User: The target is bacterial Immunity protein 40, or possibly one domain of it: MTKEEYLNKHIYQGLKNLNTGFDAPSIYYFSENDFQVILKRVEEKGIGLTGIEPWQNGEYFDVKCFEDYDKLSTNSRWYWKAFEEFCKLNIRDLQFAASFYIPQENLISI

The starting binder is this nanobody: EVQLVESGGGVVQPGRSLRLSCAASGFTFSRYVMHWVRQAPGKGLEWIGNIYPKGKSYYNPSLKSLVTISRDDSTNTLYLQMNSLRAEDTAIYYCARSKGLAGFDLDYLDYWGKGTLVTVSS

In silico complex, binder last:
Amino acid sequence: MTKEEYLNKHIYQGLKNLNTGFDAPSIYYFSENDFQVILKRVEEKGIGLTGIEPWQNGEYFDVKCFEDYDKLSTNSRWYWKAFEEFCKLNIRDLQFAASFYIPQENLISI
Amino acid sequence: EVQLVESGGGVVQPGRSLRLSCAASGFTFSRYVMHWVRQAPGKGLEWIGNIYPKGKSYYNPSLKSLVTISRDDSTNTLYLQMNSLRAEDTAIYYCARSKGLAGFDLDYLDYWGKGTLVTVSS
Repeated sequence: MTKEEYLNKHIYQGLKNLNTGFDAPSIYYFSENDFQVILKRVEEKGIGLTGIEPWQNGEYFDVKCFEDYDKLSTNSRWYWKAFEEFCKLNIRDLQFAASFYIPQENLISI
Repeated sequence: EVQLVESGGGVVQPGRSLRLSCAASGFTFSRYVMHWVRQAPGKGLEWIGNIYPKGKSYYNPSLKSLVTISRDDSTNTLYLQMNSLRAEDTAIYYCARSKGLAGFDLDYLDYWGKGTLVTVSS
């Protein structure tokens, strides 16, 4: 299956995409609460997160990438720590998107 | 009309440095993530790195010590500095853009330049 199919089936399923047209249609944005679910699913599947990109009111806010924390995008400590740092800012209207690394074996298994 | 025009390619001796430029027009350059990608003869595309609005940059780990990406939003210009060039760095070098989030995801690169050839001749 494609990366987009994998994300839709396993990662994004049942969560509200906040992208009302301010970014490319394939990029999903989530509330802080729903992004916590995204990270739990990423961790459960053992796939990687390469970057976390909160946006605010349709504009770029910041980015954190695994290279700032760990050598491996699949190491869950990095993205939980990065997400915690964003949450500590106490900004309630951030909309979160992520970049993913999906190992090839995950894409060939249904 | 979105345009990305690379320049600065050419023949260079191993061990030397080279700086490539990418002139951007037809869009608000400062709002986009800009990327460098290369393709060696007979090989697939290799992502080099990116630079976000506000200047954060990220690199392919295998190239990180050899390259630096910078941007000048006042001139709409993206730069790639390459150091200690080797024969395996011979490639066509492309600049590309994405809107915000495709930091490590080539599938989100919506516009590409035509490329500039760098030949490292031993």

Where do they meet?

Expert: The site is an acidic surface of strands, loops and helix, with exposed hydrophobic residues. Numbering is sequential along each chain and follows no antibody scheme. All structures and effects described here are computed by a model, so they are plausible but unmeasured.

In the binder's CDR2, Tyr52, Pro53 and Lys54 gather around target Tyr60, Lys56 pairs with target Asp62, and Tyr58 lies against target Val63 and Cys65. In CDR3, Leu101 and Tyr108 meet target Ile27. Arg31 in CDR1 forms a salt bridge with target Glu59. Each mutant is compared with the template, meaning the best design so far.

User: What does Phe104Arg do in CDR3?

Expert: The mutant is a better predicted binder. Phe104 rests against target Cys65, whereas arginine forms a salt bridge with target Glu67. Binder Tyr58 also gains packing against target Glu67 and Asp68, though Leu101 eases off target Glu53. A positive charge seems to suit this acidic edge, and Arg104 enters the template.

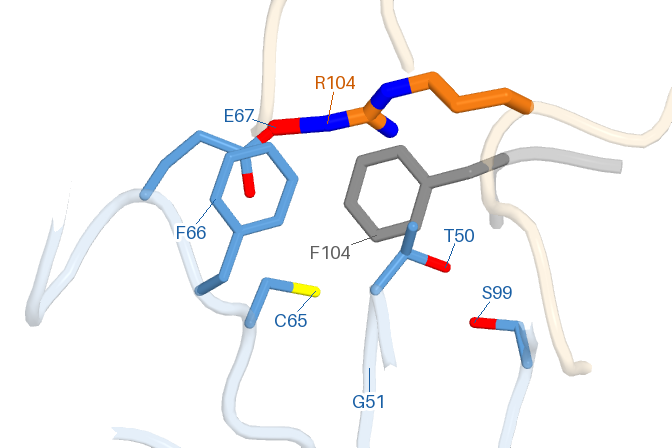
Phe104Arg, with the old side chain in gray, the new in orange, and target residues including Cys65 and Glu67 in blue. Here and below, any dashes link polar atoms that lie close in one sampled model; the discussion ignores those that don't recur across predictions.

User: And Leu109Phe, further along that loop?

Expert: It scores about level with the template, so leucine stays. Neither side chain keeps a contact with the target, which probably explains the indifference.

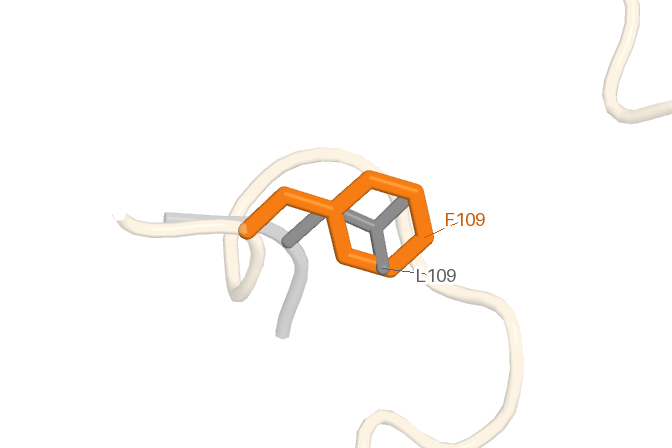
Leu109Phe, with no target residue near enough to draw.

User: What about Lys56Ile together with Arg104Lys?

Expert: This pair comes out far behind in the prediction and is dropped. In the template, Lys56 pairs with target Asp62 and hydrogen bonds to the backbone of target Val63, while Arg104 pairs with target Glu67. The mutant cannot be placed reliably, so its contacts are unknown. Isoleucine cannot supply lysine's polar interactions, a plausible cause, but the two mutations' effects cannot be separated.

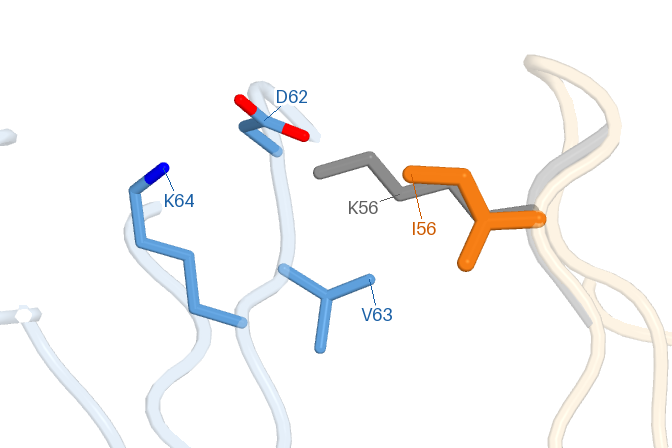
Lys56Ile beside target Asp62, Val63 and Lys64.

User: How does Tyr52Phe fare in CDR2?

Expert: The predicted effect is neutral, and tyrosine remains. In this template Tyr52 lies against target Glu53, Tyr60 and Val63, and phenylalanine still meets Tyr60 and Val63. The ring appears to do most of the work here.

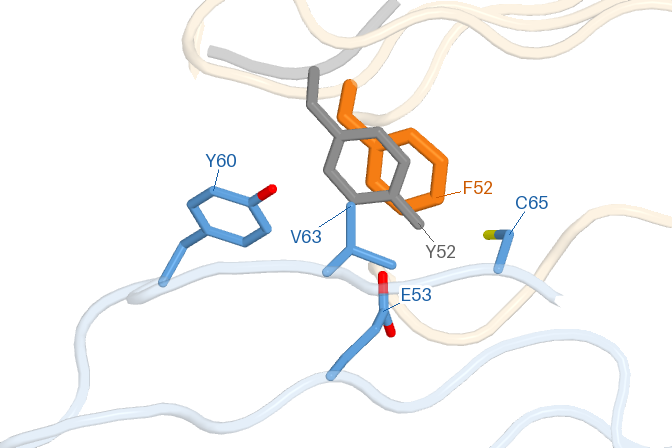
Tyr52Phe among target Glu53, Tyr60, Val63 and Cys65.

User: What happens with Lys99Leu in CDR3?

Expert: The prediction hardly moves, so the template keeps lysine. Lys99 only grazes target Asp23, and leucine only grazes target Ala24, Ser26 and Ile27. Binder Tyr52 and Leu101 gain some packing, without a net benefit.

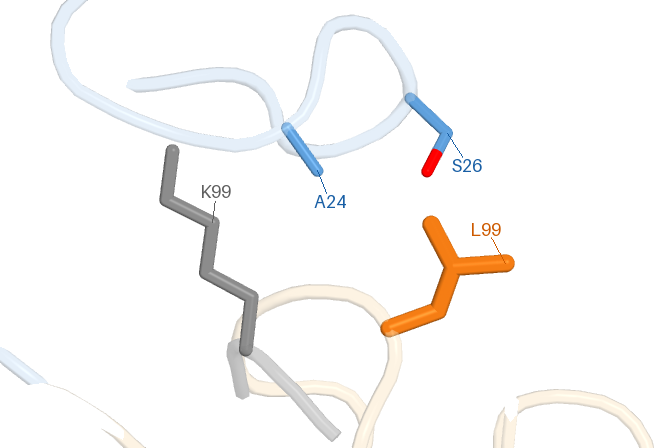
Lys99Leu near target Ala24 and Ser26, with the old binder laid onto the new pose.

User: And Arg31Tyr in CDR1 with Pro53Tyr in CDR2?

Expert: Together they are expected to hurt, and neither is kept. Arg31 brushes target Glu59 and Pro53 sits against target Tyr60, but neither new tyrosine finds a lasting partner. Binder Lys54 also loses its packing on Tyr60, and binder Tyr58 shifts from target Glu67 and Asp68 toward Val63. The fit of CDR2 seems disturbed, though either mutation could contribute.

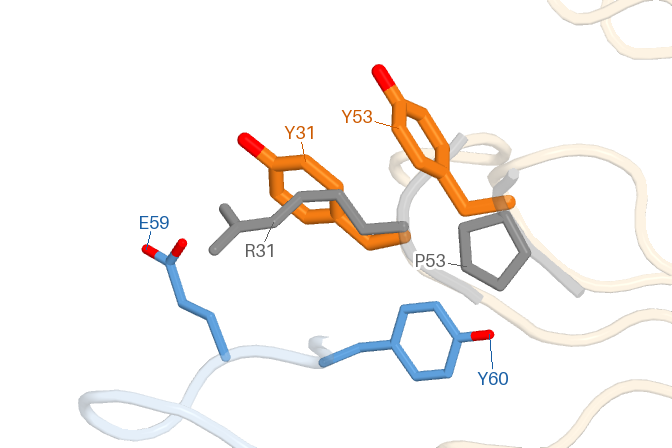
Pro53Tyr and Arg31Tyr with target Glu59 and Tyr60.

User: What does Pro53Phe do alone?

Expert: It scores below the template, so proline stays. Phenylalanine still meets target Tyr60, but binder Lys56 loses packing against target Val63, as does binder Tyr58 against target Glu67. Both mutants with an aromatic residue here fall behind, suggesting that compact, rigid proline helps position its neighbors.

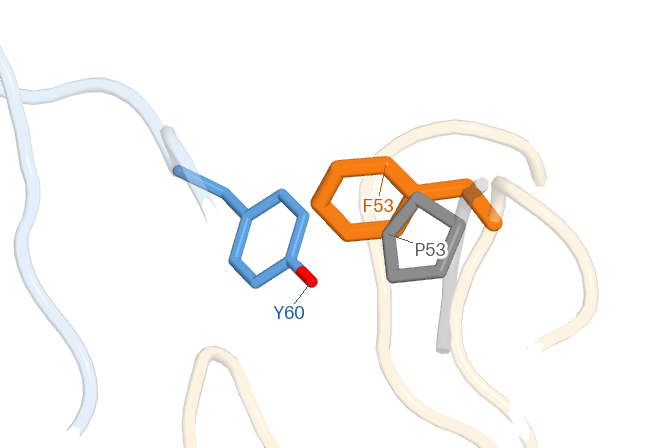
Pro53Phe next to target Tyr60.

User: How about Gly100Val in CDR3?

Expert: The two come out about even, and glycine is retained. Gly100 skims target Asp23 and Ile27. Valine settles against Ile27, and binder Lys99 against target Ala24, but the added packing brings no predicted advantage.

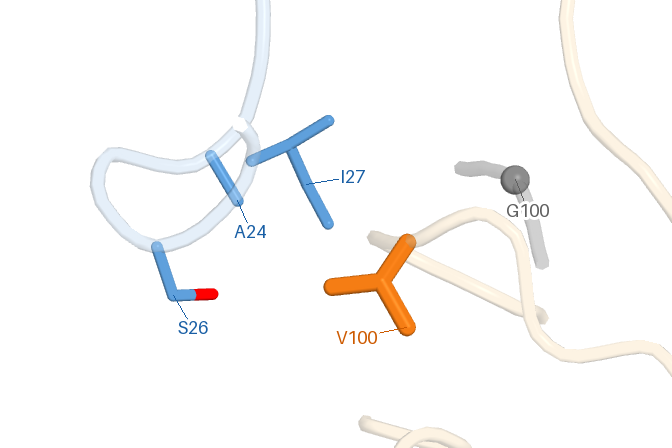
Gly100Val near target Ala24, Ser26 and Ile27, with the old binder laid onto the new pose.

User: And Leu101Ala, next door?

Expert: It comes out ahead in the prediction. In the template, leucine makes only glancing contact with target Glu53. Alanine packs against that residue, and the backbones of binder Ala101 and Gly100 both gain hydrogen bonds to target Asp23. A smaller side chain probably lets the loop approach closely enough to use its main chain. Ala101 joins Arg104 in the template.

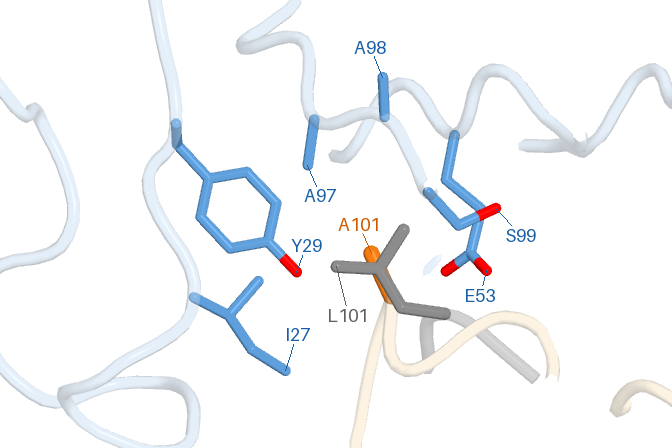
Leu101Ala with target residues including Ile27, Tyr29 and Glu53.

User: What is the effect of Tyr59Arg in CDR2?

Expert: There is no clear predicted change, and it is not adopted. Tyrosine just reaches target Glu67, and arginine holds no steady contact. Extra positive charge seems to offer little without a partner, even on an acidic target.

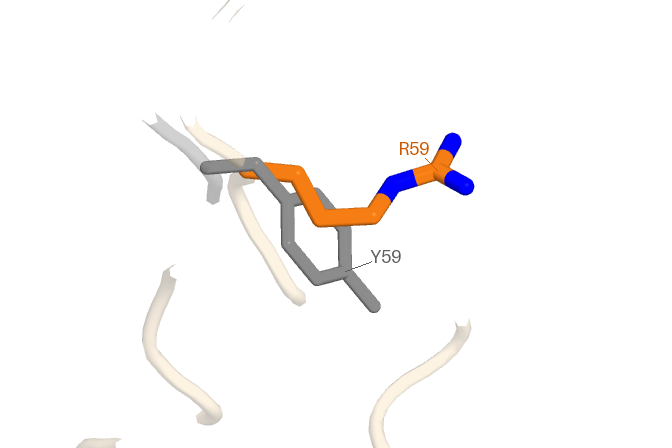
Tyr59Arg, with no target residue within drawing distance.

User: What about Arg104His?

Expert: This is a poorer predicted binder, so arginine stays. Histidine touches target Thr50 and hydrogen bonds to target Glu67, but the salt bridge is gone. So are the hydrogen bonds from binder Tyr52 to target Glu53 and from binder Gly100 to target Asp23. Shorter and mostly uncharged, histidine probably matches the glutamate less well.

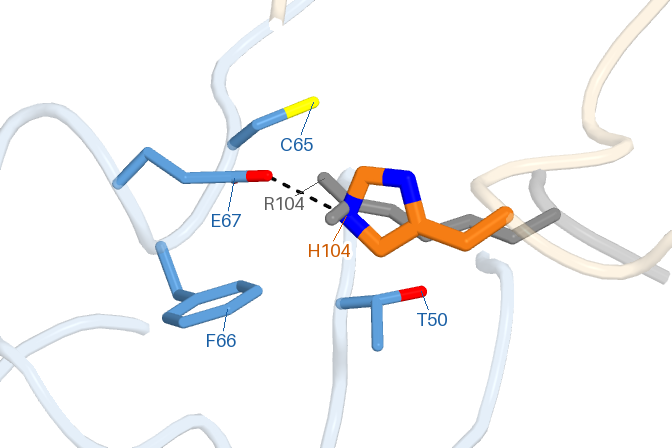
Arg104His beside target Thr50, Cys65, Phe66 and Glu67.

User: And Tyr52Ala?

Expert: The predicted effect is strongly negative, and the template is unchanged. Tyr52 now hydrogen bonds to target Glu53 and nestles among Glu53, Tyr60 and Val63. With alanine, the model finds no dependable arrangement of the complex. Since phenylalanine is tolerated in the earlier template, loss of the ring is the likely main cause.

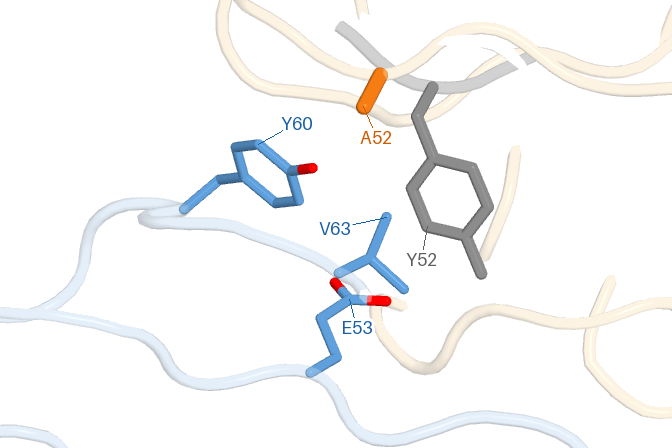
Tyr52Ala with target Glu53, Tyr60 and Val63.

User: How does Gly100Tyr do?

Expert: It comes out behind in the prediction and is set aside. Tyrosine keeps glycine's backbone hydrogen bond to target Asp23 and adds packing against Asp23 and Trp55, while its binder neighbors gain contacts too. These contacts do not explain the decline.

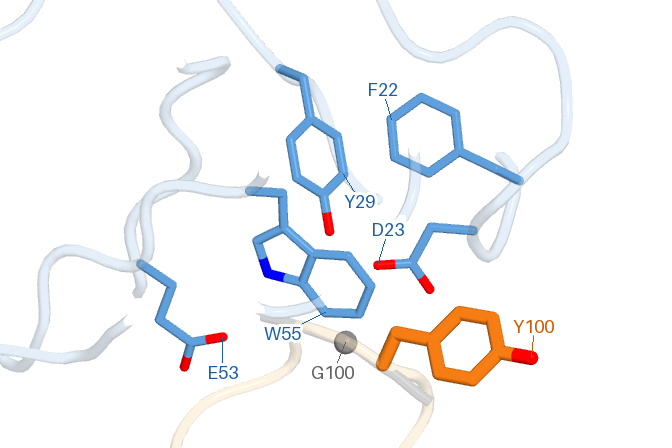
Gly100Tyr among target residues including Asp23, Tyr29 and Trp55.

User: What does Arg31Ser do?

Expert: It scores about the same as the template, which stays as it is. The salt bridge to target Glu59 disappears and serine has no stable partner, while the binder's Ala101 backbone gains a hydrogen bond to target Glu53. That salt bridge appears dispensable.

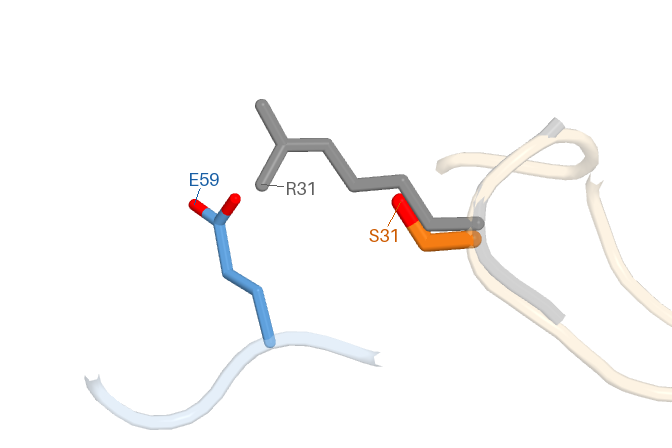
Arg31Ser near target Glu59.

User: And Tyr52Phe combined with Lys54Gly?

Expert: The combination is expected to hurt and is not carried forward. Phe52 keeps the ring's packing but loses the hydrogen bond to target Glu53. Lys54 lies along target Tyr60 and bonds to the backbone of target Phe61, whereas glycine scarcely reaches Tyr60. New backbone bonds from binder Ala102 evidently do not compensate. Lys54Gly is a suspect, but the neutral Tyr52Phe result comes from a template lacking the Glu53 hydrogen bond, so either mutation may matter.

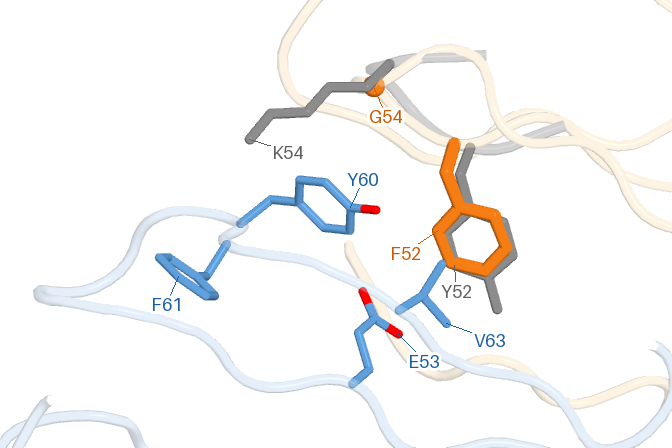
Tyr52Phe and Lys54Gly with target Glu53, Tyr60, Phe61 and Val63.

User: What about Arg31Ser with Gly103Gln in CDR3?

Expert: This mutant scores above the template, and both mutations are kept. Ser31 again gives up the salt bridge to target Glu59. Gly103 hardly meets target Ser99, but glutamine lies against target Ile27 and Ser99 and hydrogen bonds to the backbone of target Ala98. Binder Ala101, Ala102 and Arg104 gain contacts with target Tyr29, Glu53 and Thr50, respectively. Because Arg31Ser alone is neutral on the same template, the gain probably comes from glutamine's reach and polar tip.

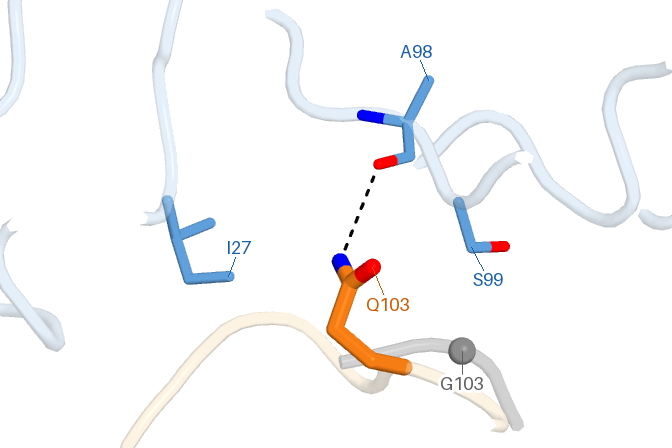
Gly103Gln beside target Ile27, Ala98 and Ser99.

User: How does Tyr58Asn fare in CDR2?

Expert: It is a far poorer predicted binder, so tyrosine stays. Tyr58 spans target Cys65, Glu67 and Asp68 and hydrogen bonds to Asp68, while asparagine reaches only Cys65. Binder Lys56 switches its salt bridge from target Asp62 to Asp68, and binder Tyr52 loses hold of target Glu53. The large ring seems to keep CDR2 aligned on the site.

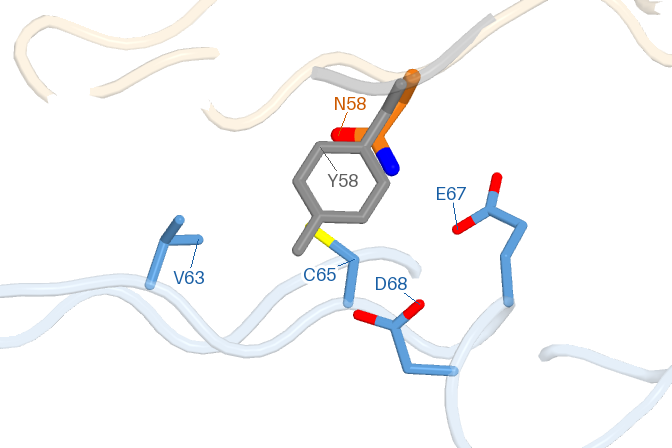
Tyr58Asn with target Val63, Cys65, Glu67 and Asp68.

User: Which design is best overall?

Expert: The template carrying Arg31Ser, Leu101Ala, Gly103Gln and Phe104Arg is a far better predicted binder than the start, with a confidently modelled interface. Its sequence is: EVQLVESGGGVVQPGRSLRLSCAASGFTFSSYVMHWVRQAPGKGLEWIGNIYPKGKSYYNPSLKSLVTISRDDSTNTLYLQMNSLRAEDTAIYYCARSKGAAQRDLDYLDYWGKGTLVTVSS

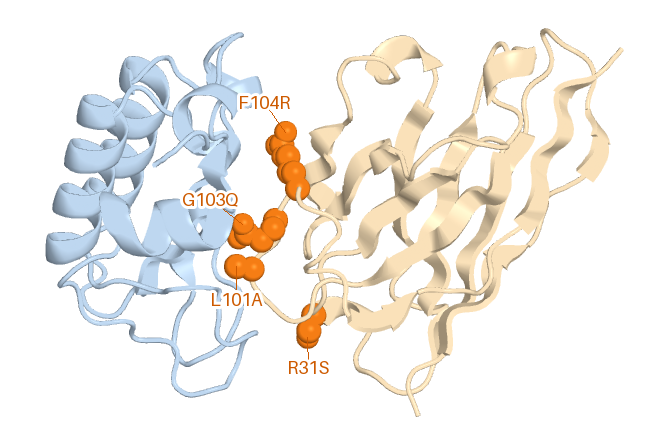
The final complex, with the target pale blue, the binder pale orange, and side chains that differ from the start as orange spheres.

User: So what does this target want from a binder?

Expert: In CDR2, the predictions favor an aromatic ring at 52 against target Tyr60 and Val63, proline at 53, and tyrosine at 58 across target Cys65, Glu67 and Asp68. They also support keeping Lys56, which pairs with target Asp62, and Lys54, although the evidence for both comes from double mutants.

In CDR3, they favor a small residue at 101 that lets the backbone reach target Asp23, glutamine at 103 against target Ala98 and Ser99, and arginine at 104 for target Glu67. Binder positions 59, 99 and 109 tolerate the substitutions tried, as 31 tolerates serine.

The predictions argue against shrinking binder Tyr52 or Tyr58, placing bulky aromatics at 53 or 100, and trading Arg104 for a mostly neutral ring. Overall they favor aromatic anchors in CDR2, a closely fitting CDR3, and positive charges placed to meet target Asp62 and Glu67.